The target is the 4Fe-4S dicluster domain-containing protein from Ruminococcus.

Target sequence: MIVYFSATGNSKYAAERIAAALGDRAVSIEEKCYDITLKEDECFGIVTPTHWWALPIPVRAFLRNLRLHRRGSHYVFVASTYGTTPGCSAEETRHLLRERGIRLSAAYNIKMPDNWTVTFDLTDPVKVARQNEKAEINIDRTIAMILHKKKGNFTKLRTPYAIYPFTDRVFAKVRSTKNLTVDDNCNGCGLCAKKCPVNAIEMRDGKPVWVRDRCALCFRCLHHCPQFAIQFWKGATRKHGQYTNPNVKV

Starting minibinder sequence: GDFLEPYEGMTDDEVEDELERLEDEGDSVRINLEAFFISMFLVLSQMAKNGFDLELVAEFMRELRSLADAAMDALDRGMEDNIEDVDRDKLR

The predicted pose of the binder on its target:
């Protein structure tokens, strides 16, 4: 069984490719399937993006509530999608699984287009297509290693886990919802409120309002807004465009 | 700190190119630490540029420089196992 979280579709696509190669299914953690029974010899995989050098907030919550019913020894892996660095997401996953009595067998990285459009310009479709072509090669390599049940840490650029308290403090400040704004071209469709993985958005008088002090900072709302009306840090994201993975819908 | 000074004048694209170069170089504790310090420096610089709380950003930047200097000093002395302990002390 492959579980995933995805904001722009990158991790969903990777999860679906891996699940297909295993003859298994990919299930979103947003379906809240915390109680999982594995078949004999079934692999268990977690496919997740990297948020601010760590696991996404929804993935942390999922792993803390996970009940995995096993029939013997199972191959358990994590595959992190990332734009610049995967941070300590693999070691964070190992710690959370260990607390649940689950041993991680392998960790993998899959570089994909970075959705942090404060920094990264995703307006050039040729550049984005080339990044996704490289991602196909990395997905194929990851699948081959999983099919052989390779054991070990196959990640690069991994942040030492001891740094996690610092990065988590920075992330807590950055994911303040006061940093999200809505431009006047919003059409009131409500897609952002419907799709928010942490239910931080409500529609009020035809406009989205953030009703929590902090969110997951996944940028799902920004990237999927049909009017590109949702912006971050006083519109720092406006000139860098939107991105969703071309192979899936979130 | 001394480690981050060369990056203060770099563009976002130049920093991104450096991170790709580090990924291609291999896998070591030094490479992993360099990638973190460079990437966090880029992000904190952008927080300041976009008008995020400048006093808070200055505090985070000072902490980042202190962590980088401590980690690089430990690596230069061959004390890789102690890097984790130093990082915890700085972050607590």
């Amino acid at each position: 069984m492959i579980v995933y979280f995805s904001a722009t579709g990158n991790s969903k696509y990777a999860a679906e490719r891996i699940a297909a190669a295993l003859g298994d299914r990919a299930v979103s953690i947003e379906e809240k399937c915390y109680d999982i029974t594995l078949k004999e010899d079934e692999c268990f995989g977690i496919v997740t993006p990297t948020h601010w050098w760590a696991l996404p907030i929804p993935v942390r919550a999922f792993l803390r509530n996970l009940r995995l019913h096993r029939r013997g020894s199972h191959y358990v892996f994590v595959a992190s999608t990332y734009g610049t660095t995967p941070g300590c997401s693999a070691e964070e996953t190992r710690h959370l699984l260990r607390e649940r009595g689950i041993r991680l067998s392998a960790a993998y990285n899959i570089k994909m287009p970075d959705n942090w459009t404060v920094t990264f310009d995703l307006t050039d479709p040729v550049k984005v297509a080339r990044q996704n072509e490289k991602a196909e090669i990395n997905i194929d390599r990851t699948i081959a290693m999983i099919l052989h049940k390779k054991k070990g840490n196959f990640t690069k650029l991994r942040t030492p886990y001891a740094i996690y308290p610092f990065t988590d403090r920075v992330f807590a400040k950055v994911r303040s919802t006061k940093n999200l704004t809505v431009d006047d071209n919003c059409n009131g469709c409500g897609l952002c409120a419907k799709k928010c993985p942490v239910n931080a958005i409500e529609m009020r008088d035809g406009k989205p309002v953030w009703v929590r002090d902090r969110c997951a900072l996944c940028f799902r709302c920004l990237h999927h807004c049909p009017q590109f009306a949702i912006q971050f840090w006083k519109g720092a994201t406006r000139k860098h465009g939107q991105y969703t993975n071309p192979n899936v819908k979130v | 700190g001394d480690f981050l000074e060369p990056y203060e004048g770099m563009t976002d694209d130049e920093v991104e190119d450096e991170l790709e170069r580090l990924e291609d170089e291999g896998d070591s504790v030094r490479i992993n630490l360099e990638a973190f310090f460079i990437s966090m420096f880029l992000v904190l610089s952008q927080m300041a540029k976009n008008g995020f709380d400048l006093e808070l950003v200055a505090e985070f930047m000072r902490e980042l420089r202190s962590l980088a200097d401590a980690a690089m000093d430990a690596l230069d002395r061959g004390m890789e196992d102690n890097i984790e302990d130093v990082d915890r002390d700085k972050l607590r």

All structures and binding outcomes described here are computed predictions, not measurements.

The first variant makes N32D in helix 2 of the starting design, and predicted affinity is about the same. Like asparagine, aspartate lies against target L157 and R158 and hydrogen bonds to their backbone. The two side chains are nearly identical in size, which probably explains the tolerance. The starting design remains the template, the best design so far and the one on which each variant is built.

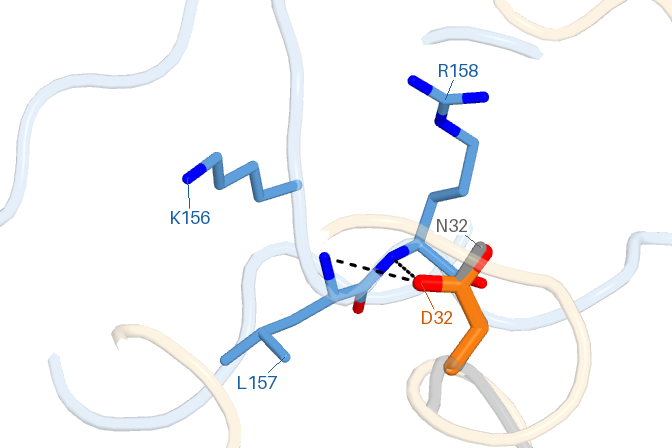
N32D beside target K156, L157 and R158, with the old side chain in gray, the new one in orange and target residues in blue. Dashes in these pictures mark polar contacts in a single prediction; the text follows the consensus of the predictions, so the two can differ.

E23H, in helix 1, is level with the template by the score and is not kept. The glutamate hydrogen bonds to target Y82, forms a salt bridge with K111 and rests against K156 and L157. Histidine gives up the salt bridge but retains these neighbours and the bond to Y82, while its backbone hydrogen bonds to K156.

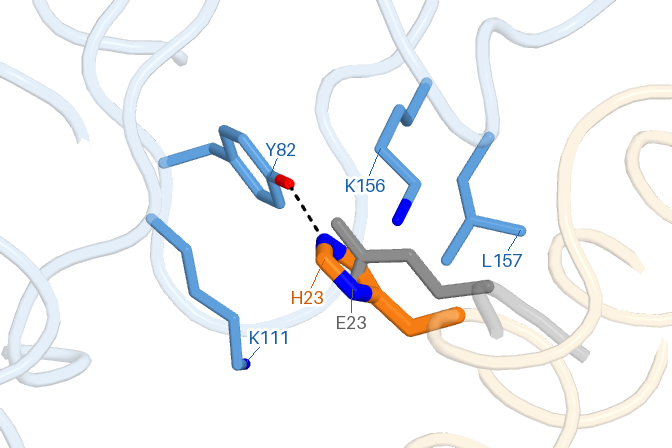
E23H among target Y82, K111, K156 and L157.

With F36D in helix 2, the design is a poorer predicted binder. The phenylalanine sits in a largely nonpolar patch formed by target W53, T159, I163, F166 and T167. Aspartate leaves most of that patch and hydrogen bonds to target T85 and T159. The binder shifts, and its E16 loses contact with target F120. The new polar bonds apparently cannot make up for the lost hydrophobic packing, and F36 stays.

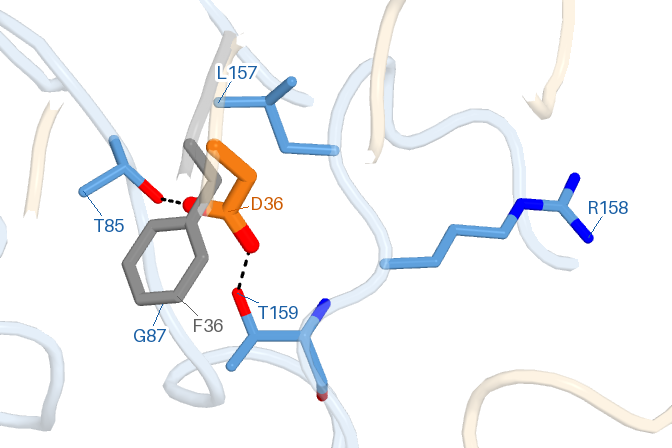
F36D near target T85, L157, R158 and T159, with the old binder laid onto the new pose.

E23P leaves predicted affinity essentially unchanged. Proline only grazes target L157 and makes neither the glutamate's hydrogen bond to Y82 nor its salt bridge with K111. Taken with the histidine variant, this suggests that the polar contacts of binder position 23 add little overall, perhaps because water can satisfy the same groups. The template keeps E23.

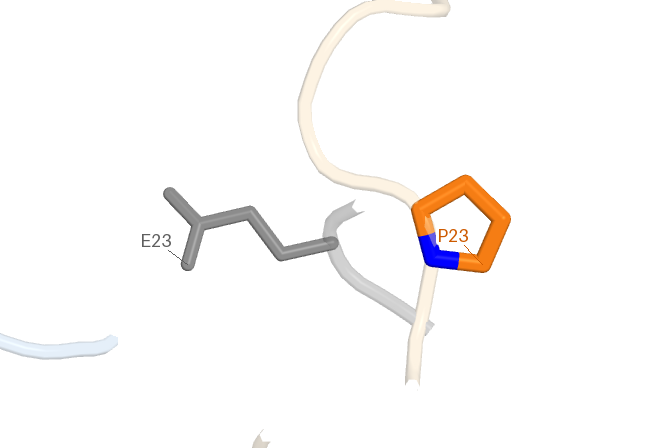
E23P with the old binder laid onto the new pose and no target residue close enough to be drawn.

By the model, F36V is about as likely to bind as the template, and it is not adopted. Of the phenylalanine's partners, valine reaches only target T159, while binder F37 and L67 come into contact with target I163. An aromatic ring therefore seems dispensable here, possibly because valine keeps the site nonpolar and other binder residues take over some of the packing.

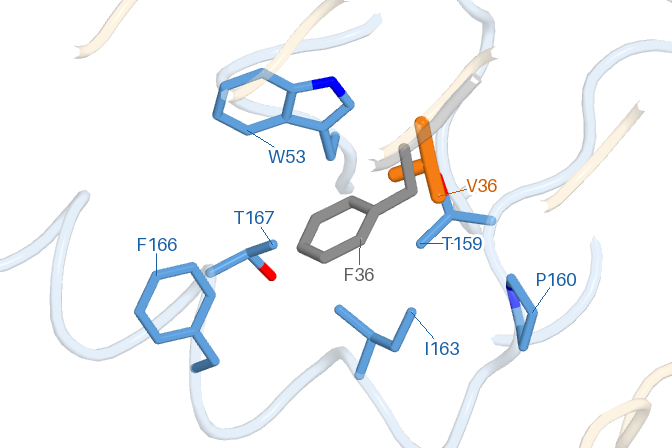
F36V with target W53, T159, P160, I163, F166 and T167.

F36W is inferior by the score. Tryptophan still contacts target W53, T159, I163 and F166, and it hydrogen bonds to T167. Elsewhere, binder L44 and M47 gain contact with target V170, but binder S39 loses its hydrogen bond to target W53. The larger ring may fit the patch less comfortably, although the contacts alone do not settle the cause. Phenylalanine is retained.

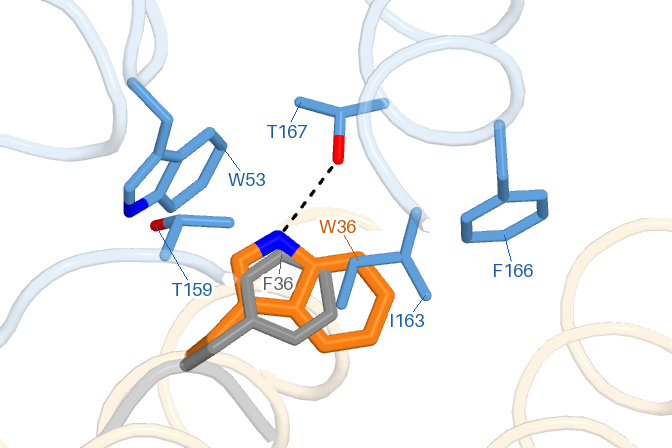
F36W with target W53, T159, I163, F166 and T167.

The helix 1 mutation E16V makes no appreciable difference to predicted affinity. Both glutamate and valine lie against target F120, so this contact probably depends on the carbon portion of the side chain and has no need of its charge. The template is unchanged.

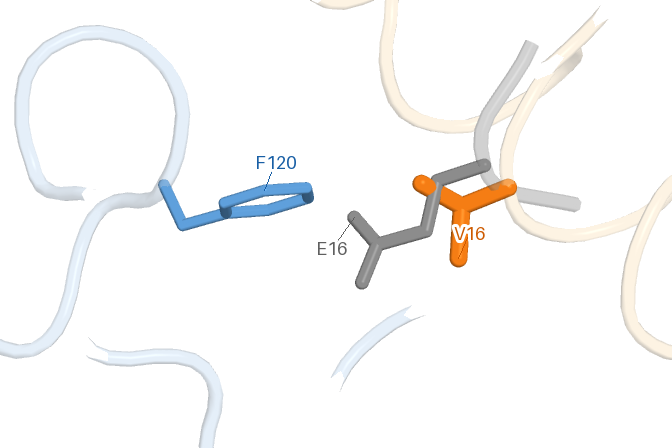
E16V next to target F120.

Predicted affinity is lower with N32E, which is dropped. Glutamate still touches target L157 and R158 but no longer hydrogen bonds to their backbone. Binder D27 also loses its salt bridge with target R158, and binder F36 its contact with target F166. Since aspartate carries the same charge and is tolerated, length is the likely problem: an extra methylene would put the polar end out of register with the target backbone.

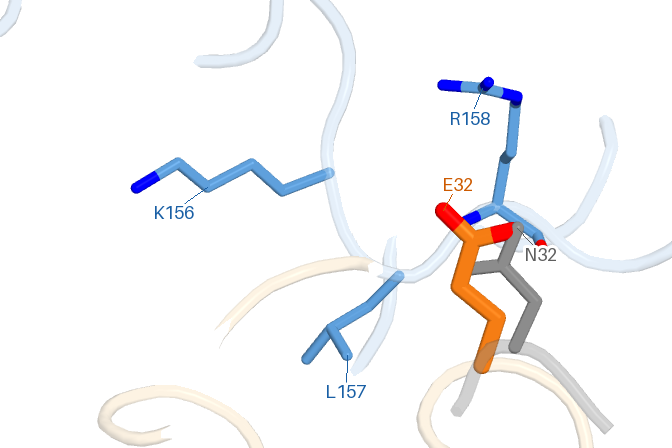
N32E beside target K156, L157 and R158.

V43E, in helix 2, gives a better predicted binder. Valine rests against target W52 and W53. Glutamate preserves both contacts and extends to hydrogen bond with target W116 and T119. It seems to suit a site of mixed character, with its methylenes against the aromatic rings and its carboxylate reaching polar groups. Binder D13 also gains a salt bridge with target K127, while hydrogen bonds are lost from binder E23, N32 and S39 to target Y82, the R158 backbone and W53, respectively. This variant becomes the template.

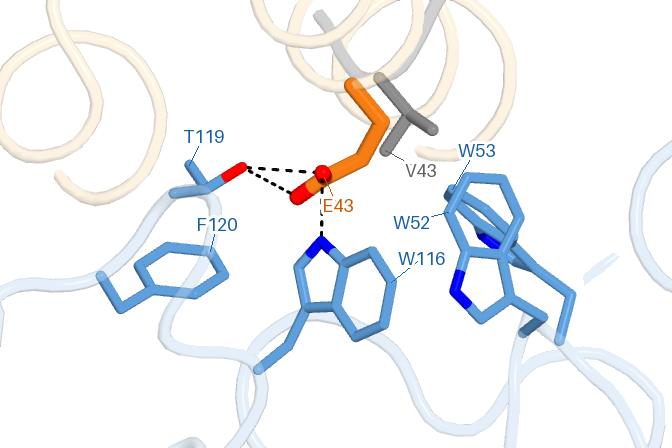
V43E among target W52, W53, W116, T119 and F120.

Adding F36S makes the design far less likely to bind, by the model. Serine hydrogen bonds to target T85 and the backbone of L157, but the ring's packing against W53, T159, I163, F166 and T167 is gone. The binder settles differently, and its M40 separates from target F166. As with aspartate, a small polar group appears to be a poor substitute for a nonpolar one at this patch. The mutation is not carried forward.

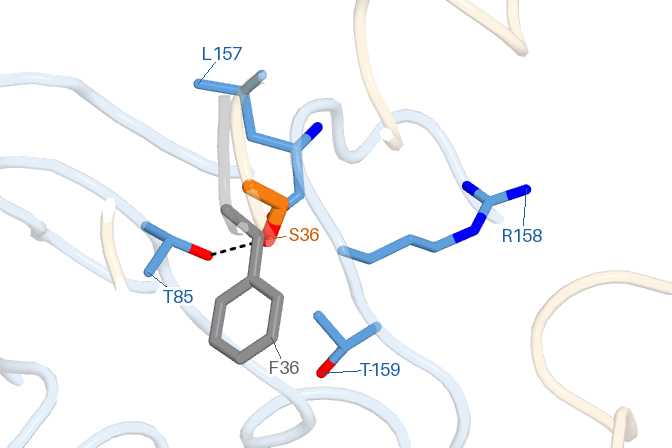
F36S near target T85, L157, R158 and T159, with the old binder laid onto the new pose.

D87L, in helix 4, is superior by the score. The aspartate has no persistent contact with the target, whereas leucine lies against target P160 and I163. This plausibly extends the hydrophobic interface around binder F36, which also touches I163. The hydrogen bonds that binder E23, N32 and S39 lose with V43E return, and the salt bridge from binder D13 to target K127 disappears. The template now carries both V43E and D87L.

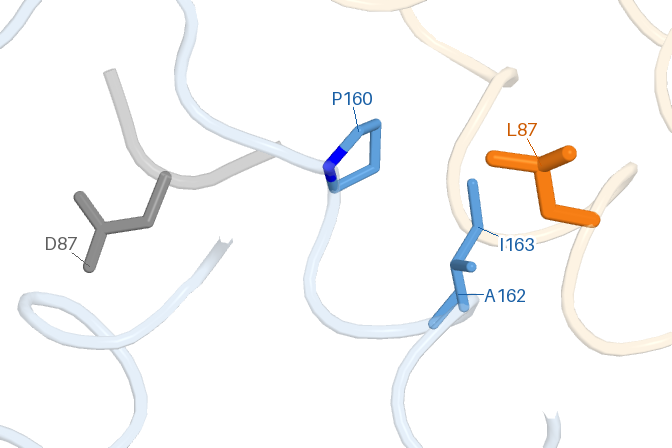
D87L by target P160, A162 and I163, with the old binder laid onto the new pose.

In helix 3, L64I yields neither a better nor a poorer predicted binder. Isoleucine contacts target F166 just as leucine does, suggesting that the site accepts either branching pattern in an aliphatic side chain of this size. L64 stays.

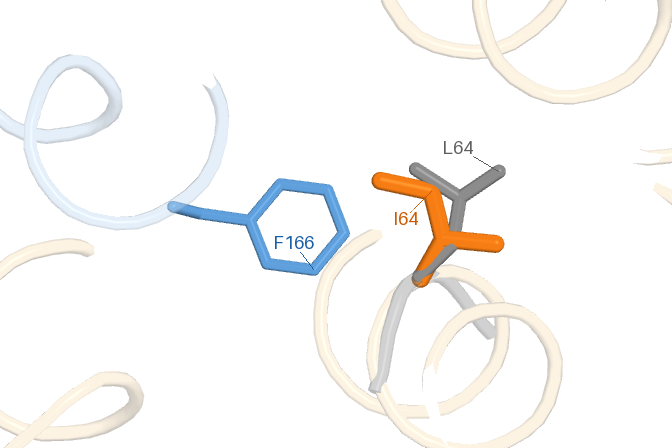
L64I next to target F166.

Predicted affinity holds roughly steady with M40Y in helix 2. Tyrosine keeps the methionine's contacts with target W53, F166 and T167 and also reaches V170. However, binder F36 loses contact with target F166, and binder S39 no longer hydrogen bonds to target W53. The gains and losses may cancel, and the template retains methionine.

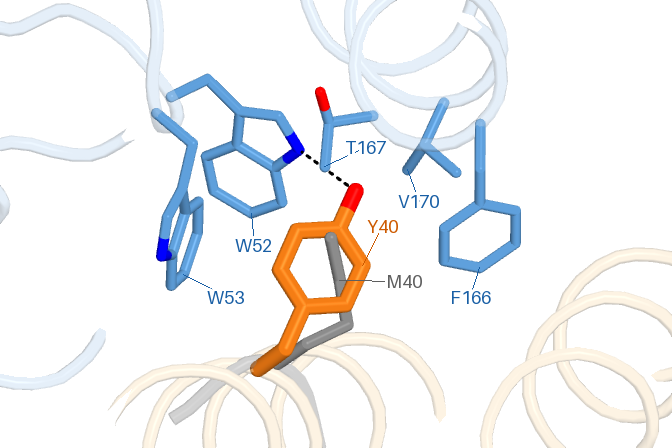
M40Y among target W52, W53, F166, T167 and V170.

The L64W variant is less likely to bind than the template, by the model. Tryptophan adds target I163 to the leucine's contact with F166, but binder N32 loses its hydrogen bond to the backbone of target L157, and binder A35 no longer rests on that residue. Given that isoleucine is tolerated, the bulk of the indole may disturb how helix 2 sits on the target. The mutation is set aside.

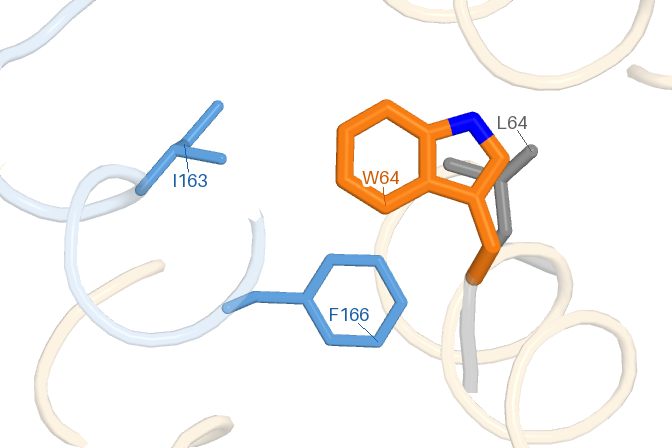
L64W with target I163 and F166.

N50L, at the end of helix 2, is on a par with the template by the score. Asparagine and leucine both touch target W233 and A236, so the more hydrophobic side chain finds no new partner and brings no evident advantage. N50 is kept.

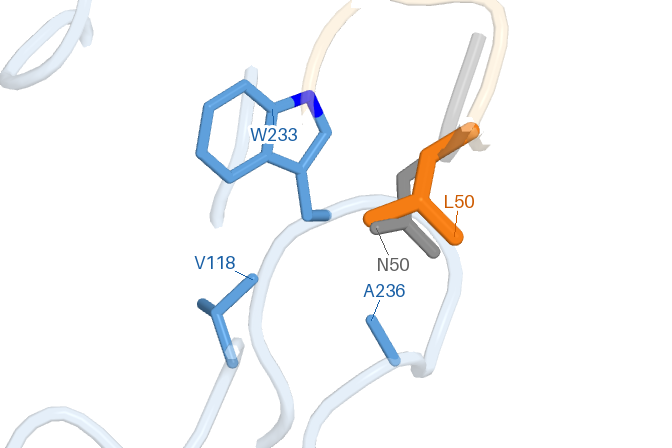
N50L near target V118, W233 and A236.

With L33V in helix 2, the design is a comparable predicted binder, and the template stands. Leucine sits against target P160, which the shorter valine only brushes. That contact seems to matter little in this template, perhaps because binder L87 also covers P160.

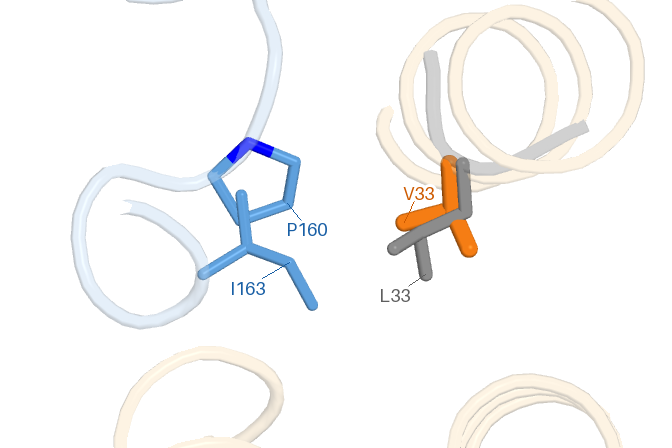
L33V near target P160 and I163.

D12F, in helix 1, leaves predicted affinity about where it is. Aspartate makes only glancing contact with target T119, while phenylalanine lies against both T119 and F120. At the same time, binder E16 loses contact with target F120 and binder Q46 with target T119, so the ring may merely replace packing that is already there. It is not adopted.

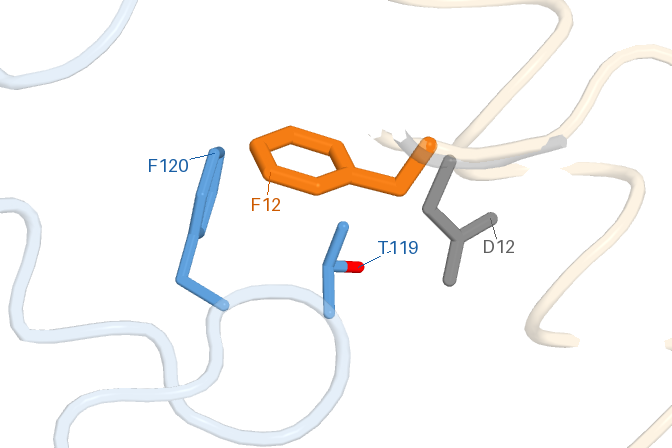
D12F beside target T119 and F120.

The best design overall carries V43E and D87L. It is a far better predicted binder than the starting design, and its interface is modelled with confidence.

Final sequence: GDFLEPYEGMTDDEVEDELERLEDEGDSVRINLEAFFISMFLELSQMAKNGFDLELVAEFMRELRSLADAAMDALDRGMEDNIEDVLRDKLR

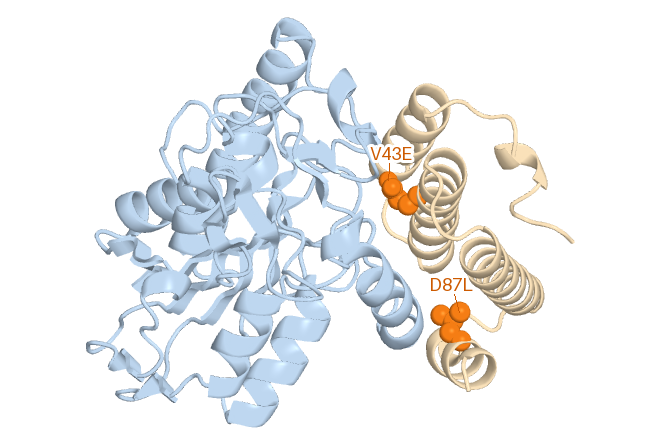
The whole final complex, with the target in pale blue, the binder in pale orange and the side chains changed by V43E and D87L as orange spheres.

The predictions favor a binder that covers the target's nonpolar surface at W53, P160, I163 and F166, using F36 and M40 from helix 2, L64 from helix 3 and L87 from helix 4. Binder position 36 does best with a hydrophobic side chain such as phenylalanine or valine, position 40 accepts methionine or tyrosine, and position 64 takes leucine or isoleucine. At position 87, leucine is preferred to aspartate. Around this core, the favored polar residues appear to depend on reach: glutamate at binder position 43 extends to target W116 and T119, and asparagine or aspartate at position 32 meets the backbone of target L157 and R158.

The substitutions tried at binder positions 12, 16, 23, 33 and 50 change predicted affinity little, even where a salt bridge is lost or a ring is added. The choices to avoid, according to the model, are small polar residues such as aspartate or serine at position 36, tryptophan at 36 or 64, and the longer glutamate at 32.